Researcher: The target is a response regulator receiver domain protein from an unclassified Syntrophus, possibly just one domain of it. Its sequence is: MLKILLVRRDADSLSSLSSALGGYKEVELETASSGEEALTLLSGRTADLVVADENLGDMTGIELSRRLVNVNPMINCAVVSSLSPEEFHEATEGLGIMSQLPEHSTAHDAEIVISTLKCIKGILD

The starting antibody Fv is: VH: EVKLEESGGGLVQPGGSMKLSCAASGFDSDIFRIDWVRQSPEKGLEWVAEIDSEIDGYATNYAESVKGRFTISRDDSRSVVYLQMNNLKPEDTGIYYCTGYSLQYWGQGTTLTVSS VL: DIVLTQSPASLAVSLGQRATISCRASESLKLGSENRLNWFQQKAGQPPKFLIYAASNRMSGVPARFSGSGSGTDFSLIIHPVEEDDTAVYFCQQNLSDTDTFGGGTKLEIK

Folding the sequences together gives this model.
């Protein structure tokens, strides 16, 4: 069972990615509506992956990923970003981000995320 | 564009064999799981079998009703998943759907009729 | 296997009214904070379409007039207001166990 926390500002944000991830039987999906809410939830429970929208209102998805390193560096992060791959790499250097996701992620992107996470967990187990 | 196309259905006598194919285009063939689901008027929707991607070691799982008779396999170089069905029974009659992304994408189905 | 019992087997609902479809599971479908109960819609001549995951969450593109509720063993799909396009068979499905199972289906007709 893969525990995924999806962080987005509005319920309508990332709706395609949210429904695609939540439709997988291997996935237990929870949601948070801000970076601070996500950090609060993760102080009391674990997640295998945090998927963060680009702008969470109170912070960016990249900033959330930076803070998560201090909370629990074993939590994987995927971040939605419209940056070019080169710009994204520069902005996230040293954070160990699992993947950059497109703004309009699809069921295909969810499949990639889930398969990548399974591979990482298999190595760590 | 993601597309699932089933083929290989038809009429077969009880005790016979049939091999279904599912052509998967627009997927990254190395990372997707495929499930077969069948439908009949008598039994409704029934999950049949699954085959995981290479990342999960091509793990397979089968419904009890088909275990030992059906074999799911895949050829990633051709982006095709197969369902080999042996010792077919009248109760195996139905429409067979190929599905991806954990039942989120469905082909149009191919019909298998097992009858004398 | 987990048995899913749908009721009614069929119903006819006037345009603009409410349709309620029930699904009862033979055991609790709860996993952590989720209920592992999904809903599918199947129109004549088409494959099933995934509507709702984890009891109450609409798939992308599903109109807001579809809603799901319930917990544990008792679940409902509510369609309000019912439109002509909603003529279909509706299936509940569980993905808690390693072997997925489906309900027997509920046929909705618009009268």
């Amino acid at each position: 069972m893969l525990k995924i926390l999806l962080v987005r500002r509005d319920a309508d944000s990332l709706s395609s990615l949210s429904s695609a991830l939540g439709g997988y039987k291997e996935v237990e999906l929870e949601t948070a509506s801000s970076g601070e809410e996500a950090l609060t939830l993760l102080s009391g429970r674990t997640a295998d992956l945090v998927v963060a929208d680009e702008n969470l209102g109170d912070m960016t998805g990249i900033e959330l990923s930076r803070r998560l390193v201090n909370v629990n560096p074993m939590i994987n992060c995927a971040v939605v970003s419209s940056l070019s791959p080169e710009e994204f790499h520069e902005a996230t250097e040293g954070l160990g981000i699992m993947s950059q996701l497109p703004e309009h992620s699809t069921a295909h992107d969810a499949e990639i995320v889930i398969s990548t996470l399974k591979c990482i967990k298999g190595i760590l187990d | 564009e993601v597309k699932l196309e089933e083929s290989g259905g038809g009429l077969v006598q009880p005790g016979g064999s049939m091999k279904l194919s599912c052509a998967a285009s627009g997927f990254d063939s190395d990372i997707f799981r495929i499930d077969w689901v069948r439908q009949s008027p008598e039994k409704g929707l029934e999950w049949v079998a699954e085959i995981d991607s290479e990342i999960d070691g091509y793990a397979t799982n089968y419904a009890e009703s088909v275990k030992g008779r059906f074999t799911i396999s895949r050829d990633d170089s051709r982006s095709v998943v197969y369902l080999q069905m042996n010792n077919l029974k009248p109760e195996d009659t139905g429409i067979y759907y190929c599905t991806g992304y954990s039942l989120q994408y469905w082909g149009q189905g191919t019909t298998l009729t097992v009858s004398s | 296997d987990i048995v899913l019992t749908q009721s009614p087997a069929s119903l006819a609902v006037s345009l603009g009214q409410r349709a309620t479809i029930s699904c009862r599971a033979s055991e609790s479908l709860k996993l952590g904070s989720e209920n592992r109960l999904n809903w599918f819609q199947q129109k004549a001549g088409q494959p099933p379409k995934f509507l709702i995951y984890a009891a109450s969450n609409r798939m992308s593109g599903v109109p807001a007039r579809f809603s799901g509720s319930g917990s544990g063993t008792d679940f409902s799909l509510i369609i309000h207001p019912v439109e002509e396009d909603d003529t279909a068979v509706y299936f509940c499905q569980q993905n808690l166990s390693d072997t997925d199972t489906f309900g027997g289906g509920t046929k909705l007709e618009i009268k």

Where does it sit?

Modeller: It covers the target's helix around Ser19, the following loop and strand through Glu30, and the helix from Ala107 to Cys119. Numbering is sequential along each chain. Binder residues are marked heavy or light, and unmarked residues are the target's. All structures and binding effects here are inferred by computation, not observed.

Researcher: What does light p.Leu31Met/p.Tyr53Phe/p.Ser60Tyr do?

Modeller: It is predicted to leave binding about the same and is not kept. Light Met31 touches Met1 as leucine does. Light Phe53, in the framework, preserves the packing around Gly22 but lacks the hydroxyl that hydrogen-bonds to Ser18. Light Tyr60 trades a hydrogen bond to Ser16 for contact with Ser15. Gains and losses may cancel.

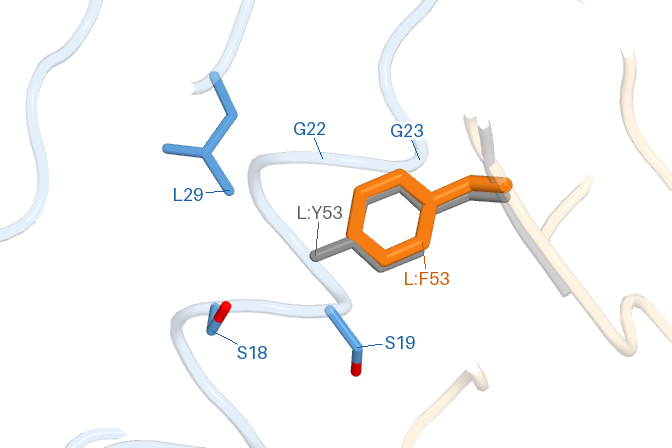
Light p.Tyr53Phe near Ser18, Ser19 and Gly22, with the old side chain gray, the new one orange and target residues blue. Only one of the repeated predictions is pictured each time, with dashes for its possible hydrogen bonds; the text goes by what most predictions agree on, which may be fewer bonds.

Researcher: And heavy p.Phe32Trp with light p.Asp98Glu?

Modeller: The pair is computed to be neutral, so it is dropped. The larger ring in heavy CDR1 rests against Glu111, which phenylalanine only grazes, and light Glu98 in CDR3 gains a backbone hydrogen bond with Lys25. These closer contacts bring no evident benefit.

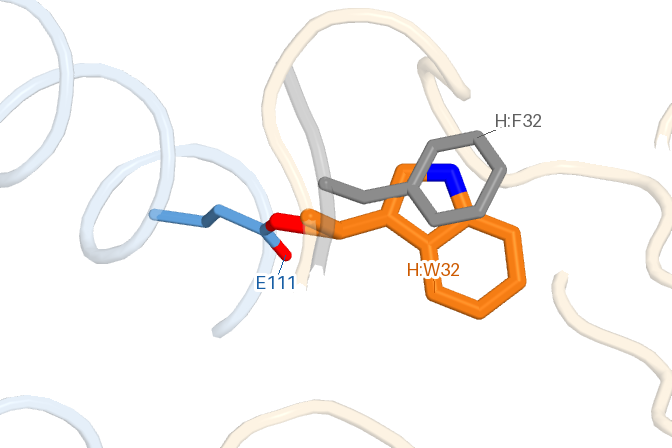
Heavy p.Phe32Trp beside Glu111.

Researcher: What about light p.Arg36Phe, in CDR1?

Modeller: This mutation is predicted to impair binding severely and is discarded. Arginine hydrogen-bonds to the backbone of Tyr24, Lys25 and Val27. Phenylalanine lies against Met1 and Lys25 but cannot donate those bonds, which probably anchor the target's loop. Heavy Ile31 also loses its hold on Ile112 and Ser115.

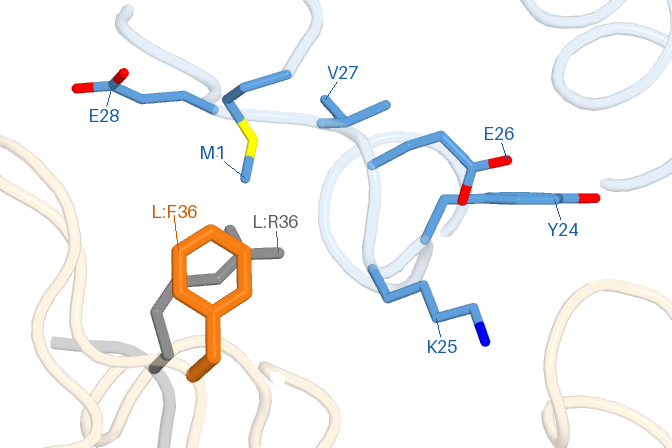
Light p.Arg36Phe beside Met1 and the stretch from Tyr24 to Glu28.

Researcher: How does heavy p.Asp28Asn/p.Gln104Tyr with light p.Asn95Glu fare?

Modeller: It is computed to be highly unfavorable and is rejected. Beforehand, heavy Asp28 skims His108, heavy Gln104 in CDR3 hydrogen-bonds to the backbone of Ala20, and light Asn95 lies against Lys25. The variant cannot be placed reliably, so its contacts are unknown and no single mutation can be blamed.

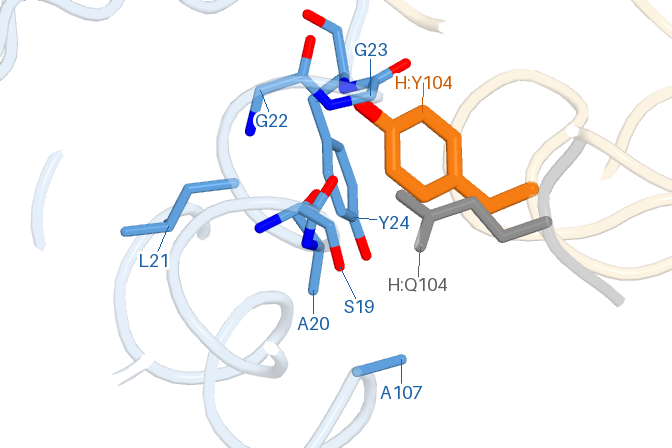
Heavy p.Gln104Tyr near Ala20, Gly23 and Tyr24, with the variant overlaid on the earlier design's pose.

Researcher: And light p.Arg58Thr, in CDR2?

Modeller: Predicted binding hardly changes, and arginine stays. Both side chains merely brush Ser19, so this charge seems to matter little.

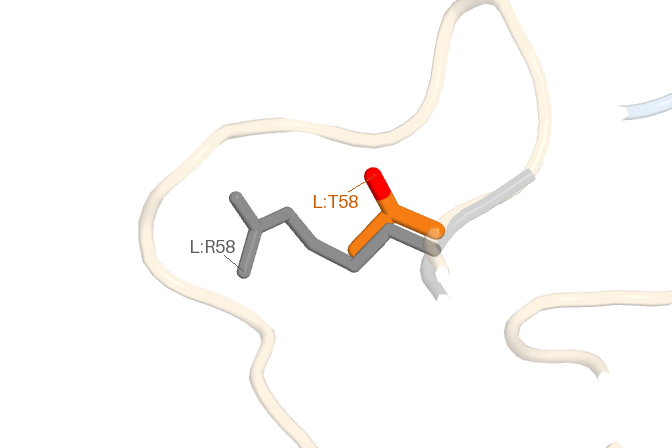
Light p.Arg58Thr, with no target residue close enough to draw.

Researcher: What happens with light p.Ser60Asp, in the same loop?

Modeller: It is predicted to improve binding and becomes the best design so far. The hydrogen bond moves from Ser16 to Ser15, both serines are now contacted, and the backbone bond with Ser19 remains. A carboxylate is a good acceptor for a serine hydroxyl. That may matter more than reach alone, since the earlier tyrosine also touches Ser15, in a variant with no net gain.

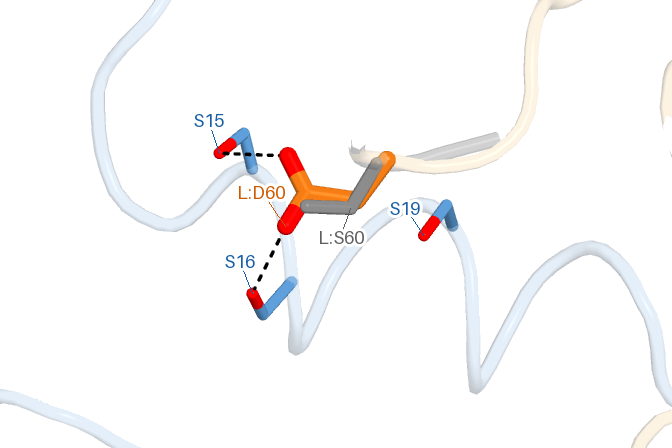
Light p.Ser60Asp beside Ser15, Ser16 and Ser19.

Researcher: What does heavy p.Ile31Ser/p.Ile55Val do on that background?

Modeller: It is computed to make little difference and is set aside. Heavy Ser31 gives up packing on Ile112 and Ser115, along with a backbone hydrogen bond. Heavy Val55 in CDR2 loses Ser115 but still meets Lys118 and Cys119. This part of the helix apparently tolerates smaller partners.

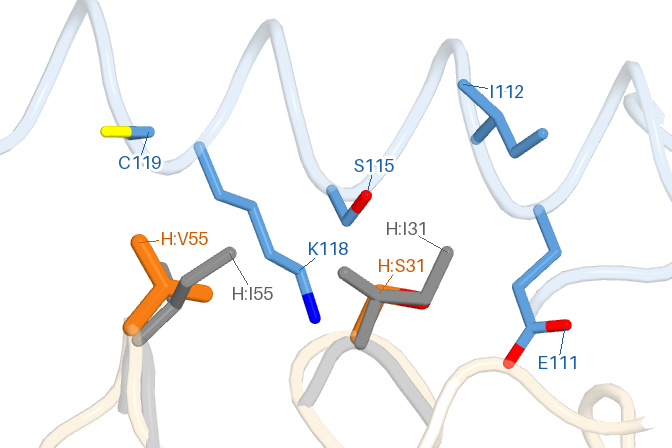
Heavy p.Ile31Ser/p.Ile55Val near Ile112, Ser115, Lys118 and Cys119.

Researcher: And heavy p.Ser53Arg/p.Asp56Ser with light p.Glu34Gln?

Modeller: Together they are predicted to stabilize the complex, giving a new best design so far. In CDR2, heavy Arg53 reaches Glu111 and Ser115, where serine has no lasting contact. Heavy Ser56 surrenders the salt bridge to Lys118, but heavy Asp52 takes it over, though close to the like charges of Glu26 and Glu111. Light Gln34 keeps its contact with Glu28 and its bond to the Leu29 backbone, without a negative charge. A more positive binder may suit these glutamates, but the credit cannot be divided.

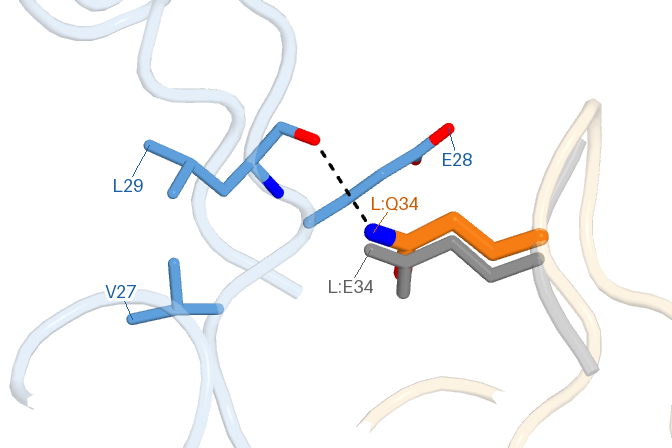
Light p.Glu34Gln beside Val27, Glu28 and Leu29.

Researcher: What about heavy p.Tyr101Trp/p.Ser102Phe, in CDR3?

Modeller: The model predicts a strongly destabilized complex, so neither is kept. Heavy Trp101 loses tyrosine's hydrogen bond to His108, and heavy Phe102 loses serine's bond to the Lys25 backbone. Both rings find packing partners, but the binder shifts. New polar contacts form, while the salt bridges from heavy Arg33 to Glu26 and heavy Glu50 to Lys25 break. The pair is probably too bulky for the original fit.

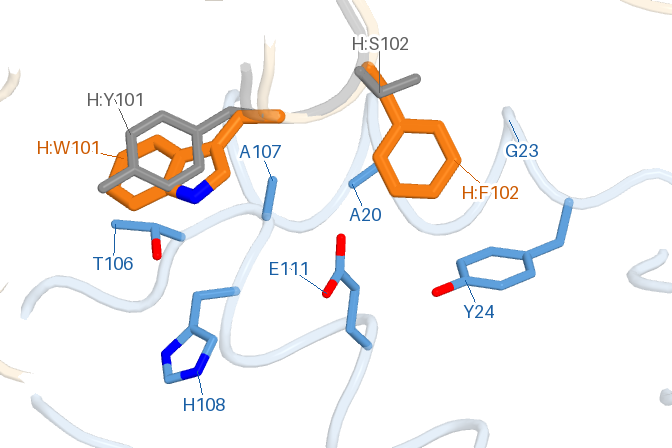
Heavy p.Tyr101Trp/p.Ser102Phe near Tyr24, His108 and Glu111, with the old binder overlaid on the new pose.

Researcher: And heavy p.Ile55Val with light p.Ser33Arg?

Modeller: Binding is predicted to stay level, and the variant is not adopted. Heavy Val55 touches Ser115 but loses Cys119. Light Arg33 in CDR1 replaces a hydrogen bond to Glu30 with a salt bridge, yet also lies against Arg45, so repulsion may offset the attraction.

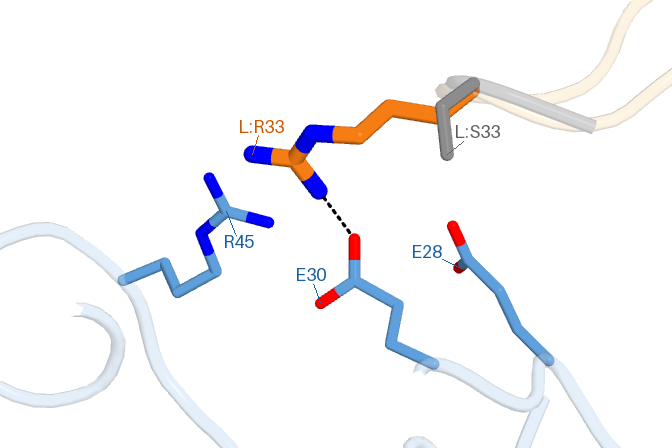
Light p.Ser33Arg near Glu28, Glu30 and Arg45.

Researcher: How about heavy p.Arg33Tyr/p.Gln104Val with light p.Arg36Gly?

Modeller: This combination is computed to be very unfavorable and is abandoned. It removes the side chains that form a salt bridge with Glu26 and hydrogen bonds to the backbone at Ala20 and around Lys25. No dependable arrangement emerges. Losing light Arg36 could be enough, judging by the phenylalanine variant, but the other mutations may contribute.

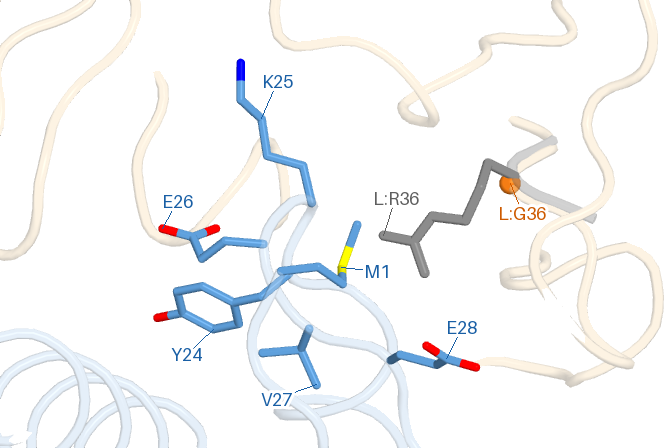
Light p.Arg36Gly near Tyr24, Lys25 and Val27, with the variant overlaid on the earlier design's pose.

Researcher: What does heavy p.Ile31Glu do?

Modeller: Its computed effect is negligible, so isoleucine remains. By now isoleucine has no persistent contact, and glutamate only skirts Glu111 and Ser115. Heavy Arg53 gains salt bridges to Glu26 and Glu111 but approaches Lys118, and light Ser33 loses its bond to Glu30.

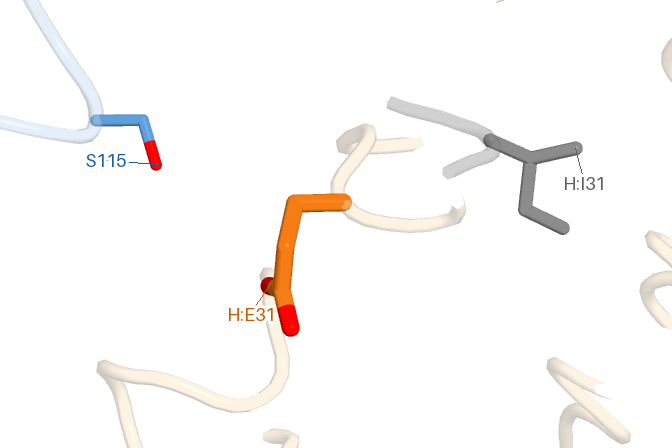
Heavy p.Ile31Glu near Ser115, with the old binder overlaid on the new pose.

Researcher: And heavy p.Phe32Ile/p.Asp35Ser, in CDR1?

Modeller: The pair is computed to be favorable and is carried into the best design so far. Direct contacts do not explain this: heavy Ile32 meets Glu111 as phenylalanine does, and heavy position 35 has no stable contact either way. The effect may be indirect, as heavy Phe27 now touches His108 and heavy Asp52 no longer sits close to Glu26 and Glu111.

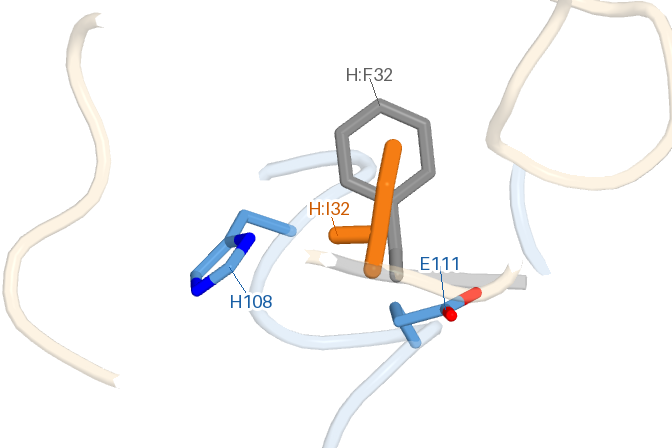
Heavy p.Phe32Ile beside His108 and Glu111.

Researcher: What about heavy p.Tyr101Ser?

Modeller: It is predicted to impair binding greatly, and tyrosine is retained. The ring lies against Ala107, His108 and Glu111, and the residue hydrogen-bonds to His108. Serine loses all of this and bonds to Tyr24 instead. New contacts from heavy Ser102 and heavy Tyr105 apparently cannot compensate.

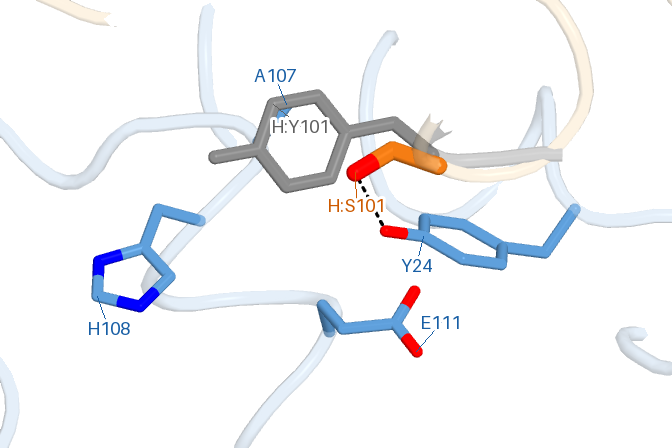
Heavy p.Tyr101Ser near Tyr24, Ala107, His108 and Glu111.

Researcher: Which design comes out best overall?

Modeller: The one with heavy p.Phe32Ile/p.Asp35Ser/p.Ser53Arg/p.Asp56Ser and light p.Glu34Gln/p.Ser60Asp. It is predicted to bind far better than the start, with a confidently modelled interface. Its sequence is: VH: EVKLEESGGGLVQPGGSMKLSCAASGFDSDIIRISWVRQSPEKGLEWVAEIDREISGYATNYAESVKGRFTISRDDSRSVVYLQMNNLKPEDTGIYYCTGYSLQYWGQGTTLTVSS VL: DIVLTQSPASLAVSLGQRATISCRASESLKLGSQNRLNWFQQKAGQPPKFLIYAASNRMDGVPARFSGSGSGTDFSLIIHPVEEDDTAVYFCQQNLSDTDTFGGGTKLEIK

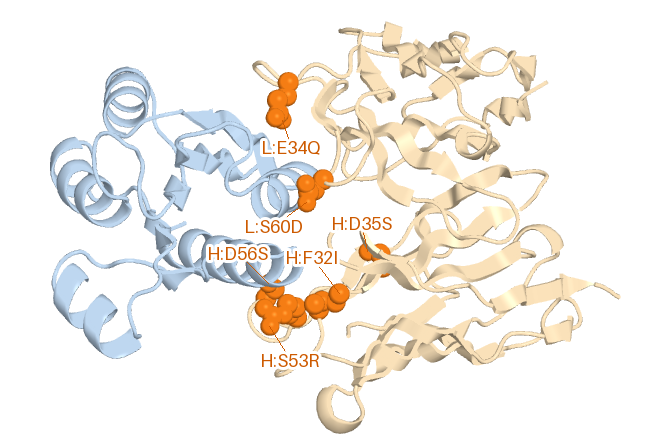
The whole final complex, with the target pale blue, the binder pale orange and side chains that differ from the start as orange spheres.

Researcher: So what does this target want from a binder?

Modeller: The predictions favor light Arg36 donating hydrogen bonds to the backbone around Lys25, heavy Tyr101 against the His108 helix, and aspartate at light 60 beside Ser15. They also favor keeping the salt bridges from heavy Arg33 and heavy Glu50, a small polar heavy Ser102, and heavy Gln104, although none is tested alone. Fewer acidic side chains and an arginine at heavy 53 appear helpful, but only as parts of combinations.

Heavy 31, heavy 55 and light 58 tolerate the changes tried. The predictions argue against trading backbone hydrogen bonds for nonpolar packing, shrinking heavy Tyr101, or enlarging heavy 101 and 102 together.